Biochemist: Which surface does the nanobody cover on this DUF2188 domain-containing protein from the Burkholderia cepacia complex?

Target: MDHDSFRVGDHEYRFNAVPLTDGGWTTSIVHIDHGKFPPNEQRVDGSKRFATEDDARAHAEVMAHDLAKRQLDETHE

Starting nanobody: QVQLVESGGGLVQAEGSLRLSCLVSGDGVDLNFIGWYRQAPGKQREFVARILLLDETEYADSVRGRFTISKDNSKKTLYLQMGSLQPEDTAVYYCRLVFSRIYWGQGTQVTVSS

Structural biologist: One face of a helix, from Ala58 to Leu72, and a neighboring strand carrying Ser5, Phe6 and Val8. Nanobody numbering is sequential along the chain. All structures and rankings here are predictions, not measurements.

Biochemist: What do Leu54Ala and Glu56Asn do in CDR2?

Structural biologist: The design ranks worse than its parent, the best so far. Leu54 lies against the target's Val8 and Leu72, whereas alanine only grazes Leu72. Position 56 stays peripheral. Lost hydrophobic contact may contribute.

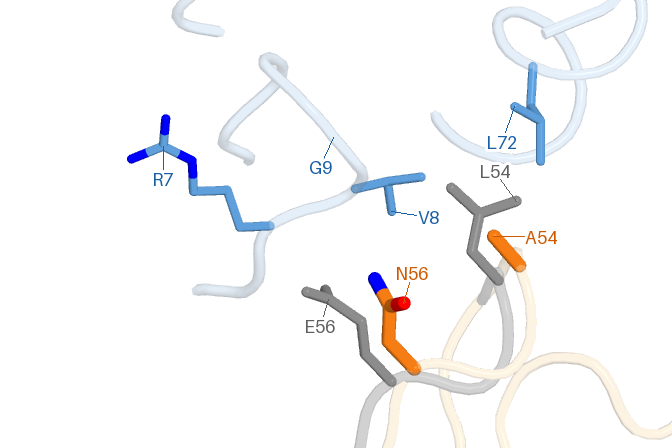
Leu54Ala and Glu56Asn near target Arg7, Val8 and Leu72, with old side chains gray, new ones orange and target residues blue. The close-ups each come from a single predicted structure, whose polar contacts are dashed; the discussion ignores those that don't recur across predictions.

Biochemist: And Phe33Leu in CDR1 with Arg96Asn in CDR3?

Structural biologist: Far worse, with no reliable binding arrangement predicted. The parent's Phe33 meets target Phe6 and His65, and its Arg96 forms a salt bridge with Glu61. Either loss could matter.

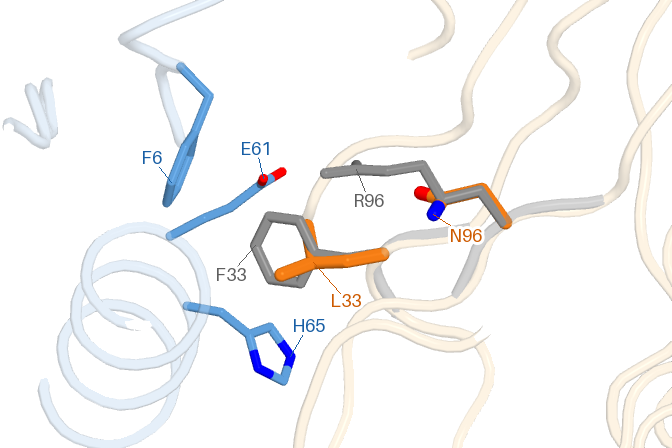
Phe33Leu and Arg96Asn laid onto the parent's pose, beside target Phe6, Glu61 and His65.

Biochemist: What about Leu54Ala with Glu56Ser?

Structural biologist: It ranks about level with the parent, which stays. Alanine again gives up the hydrophobic contacts, and serine just brushes target Arg7. So losing Leu54 can be tolerated, though the contacts don't explain why serine and asparagine differ.

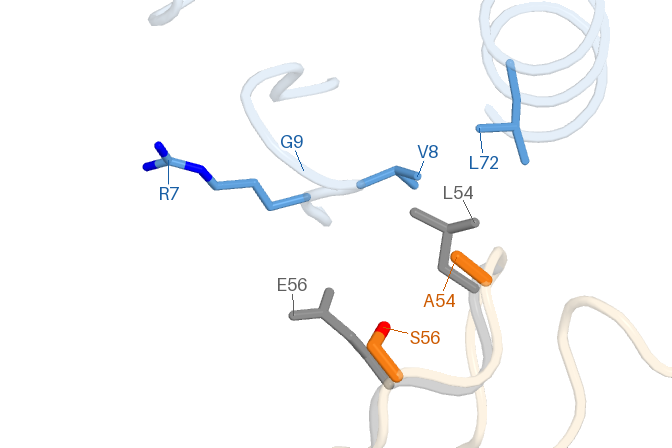
Leu54Ala and Glu56Ser near target Arg7, Val8 and Leu72.

Biochemist: And Leu54Ala with Ser100Gly in CDR3?

Structural biologist: This pair ranks worse. Ala54 only skims target Val8, and position 100 hardly reaches Val62 before or after. The smaller side chain at 54 or a more flexible CDR3 could be responsible.

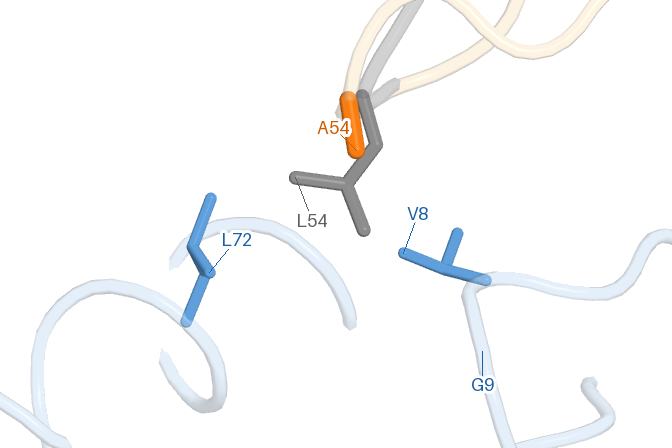
Leu54Ala near target Val8, Gly9 and Leu72.

Biochemist: How do Leu53Ile and Glu56Tyr fare?

Structural biologist: They rank better, giving a new parent. Ile53 keeps target Val8 and Lys69 but releases Ala68 and Leu72. Where glutamate made glancing contact, Tyr56 rests on Val8 and Gly9. The binder's Leu52 also gains Val8, while Leu54 leaves Leu72. An aromatic ring plausibly suits that nonpolar patch, though neither substitution is isolated.

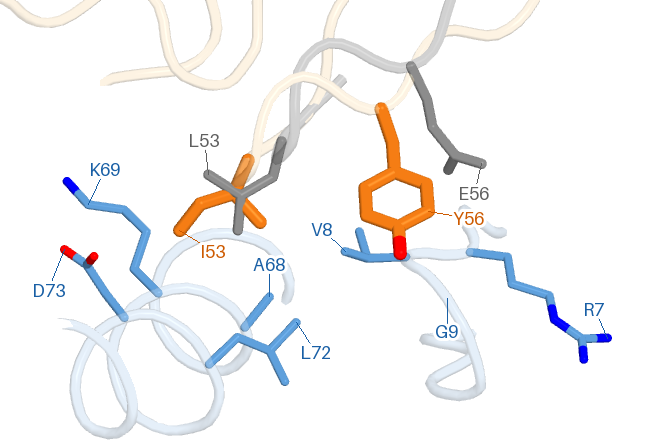
Leu53Ile and Glu56Tyr near target Val8, Gly9, Lys69 and Leu72.

Biochemist: From there, Ile53Leu with Leu54Asn?

Structural biologist: The ranking is worse. Leu53 recovers target Ala68 and Leu72, but Asn54 trades Val8 and His76 for Leu72, and the binder's Leu52 loses Val8. Thinner coverage of Val8 may outweigh the gains.

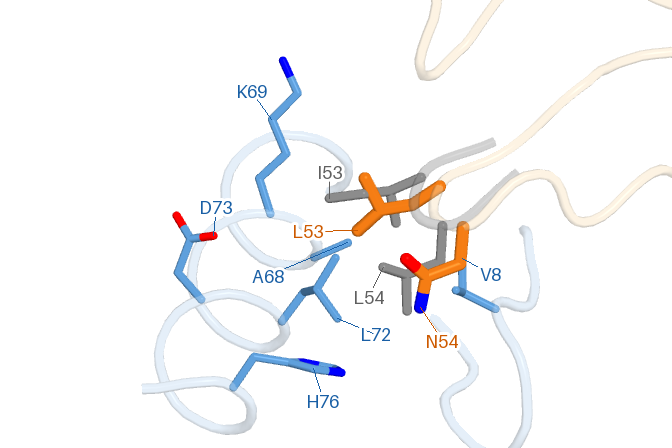
Ile53Leu and Leu54Asn near target Val8, Ala68, Leu72 and His76.

Biochemist: What about Ile53Leu, Tyr56Ser and Glu58Asp?

Structural biologist: Together they rank worse. Leu53 regains its helix contacts, but serine cannot cover target Val8 and Gly9 as tyrosine does. The shorter Asp58 also loses Glu58's hydrogen bond to the backbone of target Arg7. A weaker hold on the strand seems likely.

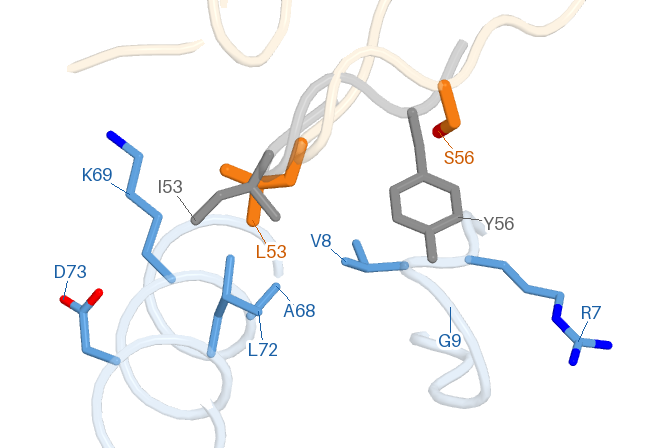
Ile53Leu and Tyr56Ser near target Arg7, Val8, Gly9 and Leu72.

Biochemist: And Phe33Trp alone?

Structural biologist: That design ranks far worse. In this parent Phe33 touches target Phe6, Glu61 and His65. Tryptophan loses Glu61, and the binder's Arg50 comes away from His3. The larger ring probably fits poorly between strand and helix.

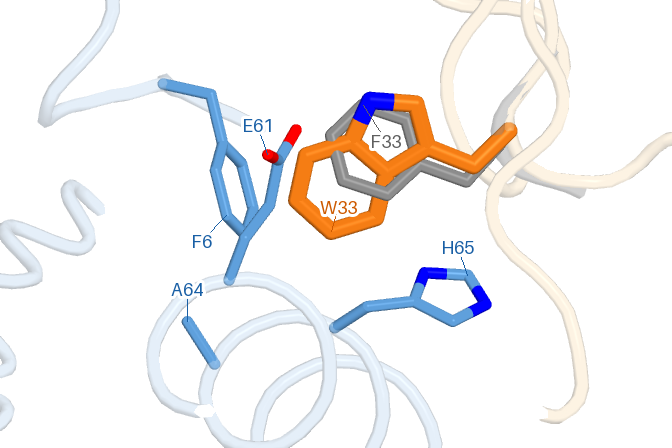
Phe33Trp among target Phe6, Glu61, Ala64 and His65.

Biochemist: Leu54Val with Ser100His?

Structural biologist: Far worse than the parent. Val54 meets target Leu72 instead of Val8 and His76, while His100, like serine, scarcely reaches Val62. These modest shifts don't account for so large a drop.

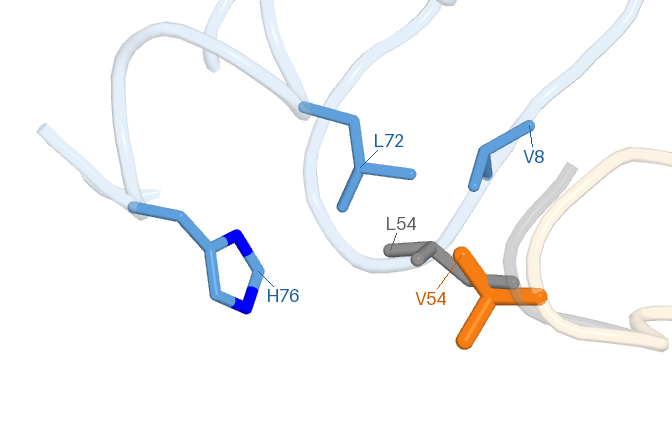
Leu54Val near target Val8, Leu72 and His76.

Biochemist: What happens with Asn32Tyr, Arg50His and Arg96Tyr?

Structural biologist: The result ranks far worse. Tyr32 gains a firmer contact with target Lys69, but His50 loses Arg50's hydrogen bond to the Ser5 backbone and loosens from His3. Tyr96 cannot form the Glu61 salt bridge. Losing those polar anchors probably dominates.

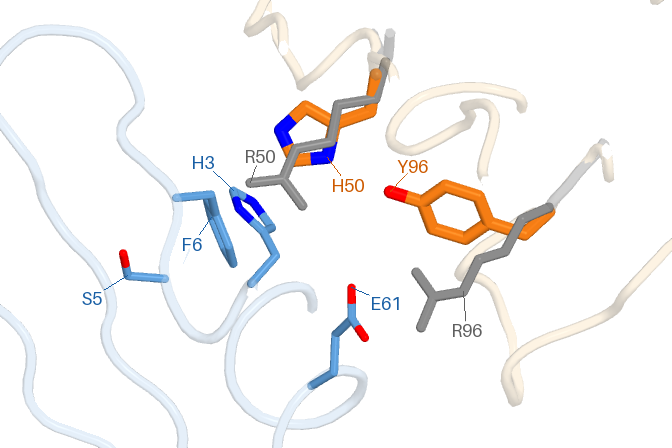
Arg50His and Arg96Tyr near target His3, Ser5, Phe6 and Glu61.

Biochemist: And Phe33Leu with Arg96Leu?

Structural biologist: They rank far worse, and the model cannot place the binder with confidence. Leucine offers neither an aromatic face for target Phe6 and His65 nor a charge for Glu61.

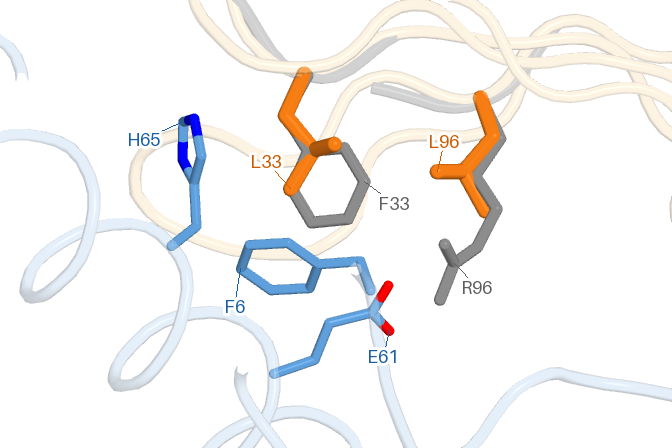
Phe33Leu and Arg96Leu laid onto the parent's pose, beside target Phe6, Glu61 and His65.

Biochemist: How about Phe33Arg, Tyr56Glu and Arg96Tyr?

Structural biologist: Far worse again, without a dependable pose. The rings that meet target Phe6 and Val8 are gone, as is Glu61's partner. Arginine at 33 apparently cannot make up for all that.

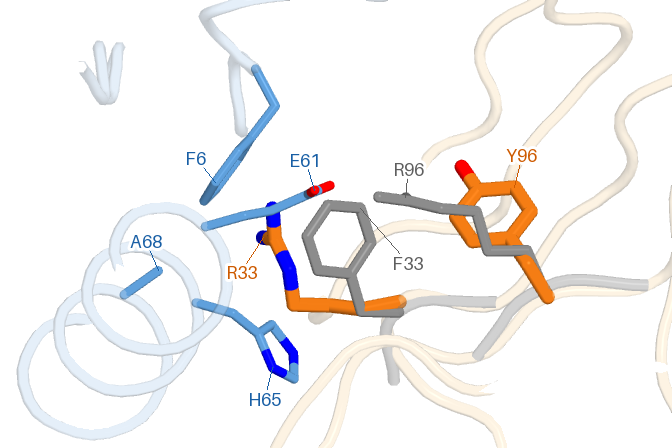
Phe33Arg and Arg96Tyr laid onto the parent's pose, beside target Phe6, Glu61 and His65.

Biochemist: Ile53His, Arg96Asn and Val98Lys?

Structural biologist: This design ranks far worse, and its placement is uncertain. The parent's Val98 sits snugly against target Glu61, Val62 and His65, where a long, charged lysine may not fit. But the salt bridge and Ile53's nonpolar side chain go too, so the blame cannot be divided.

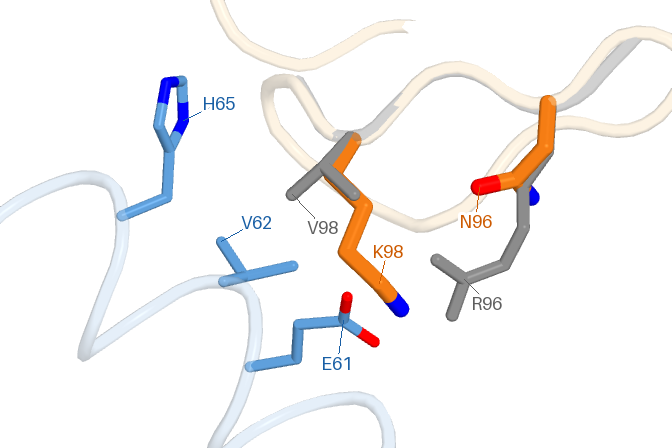
Val98Lys and Arg96Asn laid onto the parent's pose, beside target Glu61, Val62 and His65.

Biochemist: What does Asn32Thr do in CDR1?

Structural biologist: It ranks better and joins the parent. Asparagine only brushes target His65 and Lys69, whereas threonine hydrogen-bonds to His65. The binder's Ile53 also gains Ala68 and Leu72. A short side chain with a well-placed hydroxyl seems to suit this part of the helix.

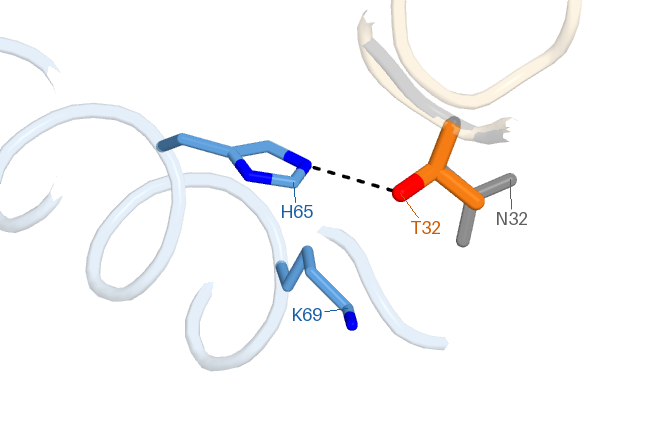
Asn32Thr beside target His65 and Lys69.

Biochemist: And Ile53Pro with Phe99Gln in CDR3?

Structural biologist: The pair ranks far worse. Pro53 keeps target Val8 and Leu72 but loses Ala68 and Lys69, and the binder's Leu52 leaves Val8. Position 99 remains marginal. Reduced helix contact may contribute in this setting, but so may the glutamine.

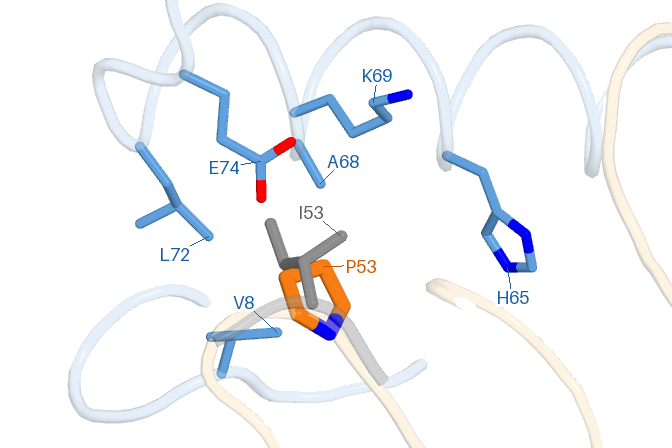
Ile53Pro near target Val8, Ala68, Lys69 and Leu72.

Biochemist: Leu54Gly by itself?

Structural biologist: Far worse. Leucine's contact with target Val8 disappears, glycine only grazes Leu72, and the binder's Phe33 loses Glu61. With these neighbors, removing the side chain seems to disturb the fit beyond CDR2.

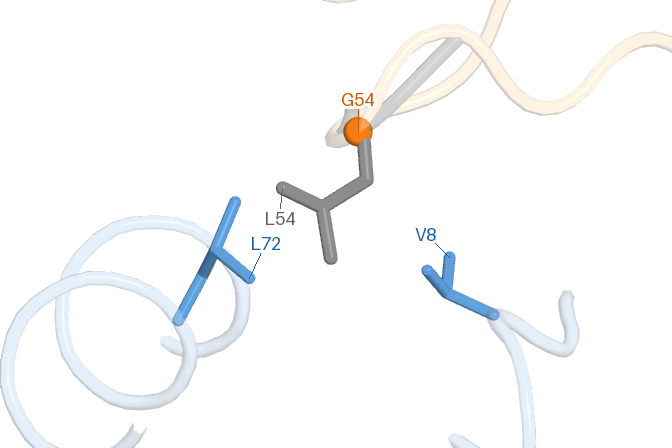
Leu54Gly near target Val8 and Leu72.

Biochemist: What about Glu58Val, Phe99Asp and Arg101Gly?

Structural biologist: They rank far worse, and no convincing pose emerges. All are peripheral in the parent, 58 near target Phe6 and Arg7, the others near Val62, so direct contacts explain little. CDR3 may change shape, or its more negative charge may be unwelcome near Glu61.

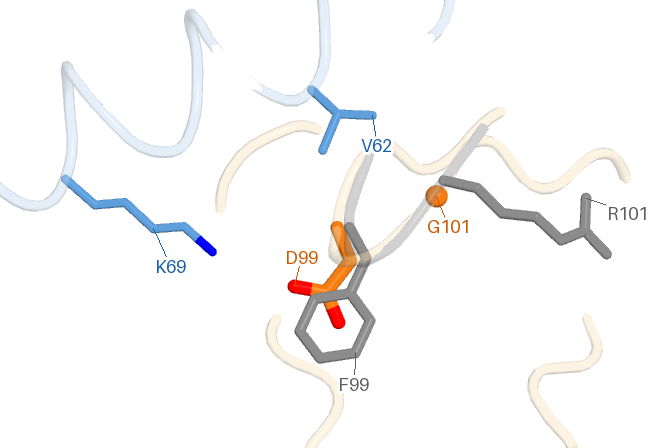
Phe99Asp and Arg101Gly near target Val62 and Lys69.

Biochemist: And Phe33Tyr, Ile53Pro and Leu54Gly together?

Structural biologist: This design ranks better and becomes the parent. Tyr33 keeps phenylalanine's contacts and adds a hydrogen bond to target Glu61. Pro53 holds Val8, Ala68 and Lys69, exchanging Leu72 for His65, while Gly54 gives up Val8. Proline and glycine each appeared in poorer designs, but together they may favor a tight turn. The new hydrogen bond could equally explain the gain.

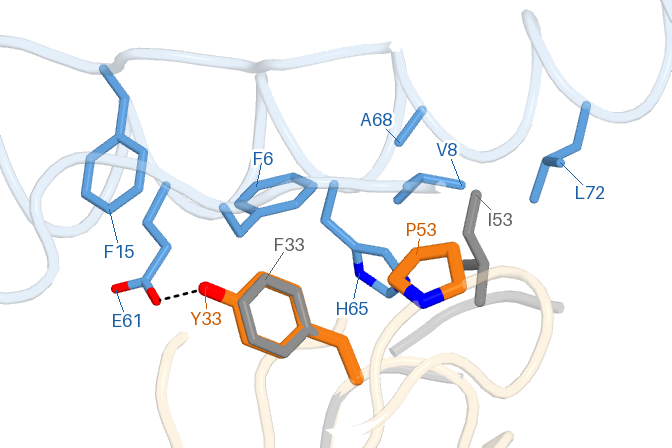
Ile53Pro and Phe33Tyr near target Phe6, Val8, Glu61, His65 and Ala68.

Biochemist: What does Glu58Thr do?

Structural biologist: It ranks worse. Glu58 lightly touches target Phe6 and Arg7, threonine makes no lasting contact, and the binder's Pro53 loses Lys69. Glutamate's reach, and perhaps its charge near Arg7, may help seat CDR2.

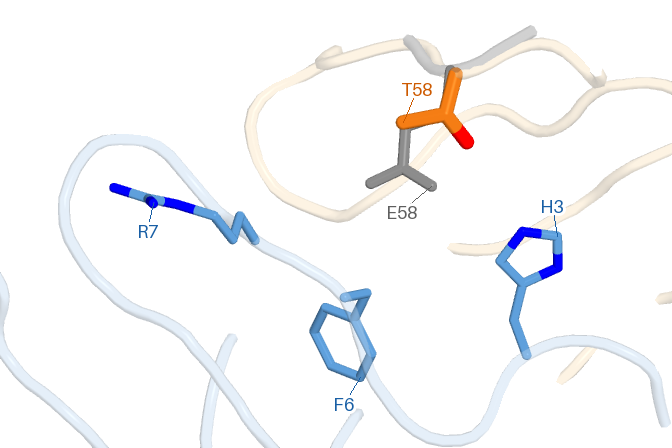
Glu58Thr near target His3, Phe6 and Arg7.

Biochemist: Which design is best overall?

Structural biologist: The one carrying Asn32Thr, Phe33Tyr, Leu53Pro, Leu54Gly and Glu56Tyr. It ranks far better than the start, and its predicted interface is confident.

Final nanobody: QVQLVESGGGLVQAEGSLRLSCLVSGDGVDLTYIGWYRQAPGKQREFVARILPGDYTEYADSVRGRFTISKDNSKKTLYLQMGSLQPEDTAVYYCRLVFSRIYWGQGTQVTVSS

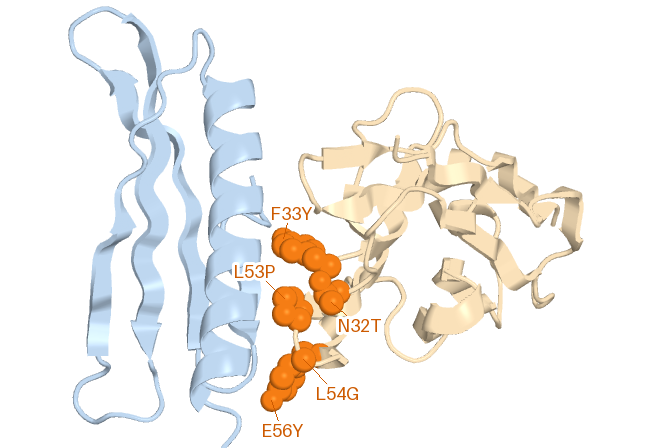
The final complex, with the target pale blue, the binder pale orange and side chains that differ from the start as orange spheres.

Biochemist: So what does this target want from a binder?

Structural biologist: Along the helix, the predictions favor a positive Arg96 for target Glu61, a negative Asp30 for Lys69 and a small hydroxyl at 32 for His65. The binder's Val98 and Ile102 supply compact hydrophobic contact. Position 33 spans helix and strand, and suits phenylalanine or a tyrosine that can hydrogen-bond to Glu61.

Along the strand, they favor Arg50 for the target's Ser5 backbone, Leu52 against Phe6, an aromatic at 56 over Val8 and Gly9, and glutamate at 58. Position 53 suits a nonpolar residue between Val8 and the helix.

They disfavor tryptophan at 33 and shortening Glu58. Every design lacking Arg96 ranks far worse, though each carries other substitutions too. Leu54Gly alone is best avoided: it is favored only alongside Pro53 and Tyr33, so those positions should be judged together.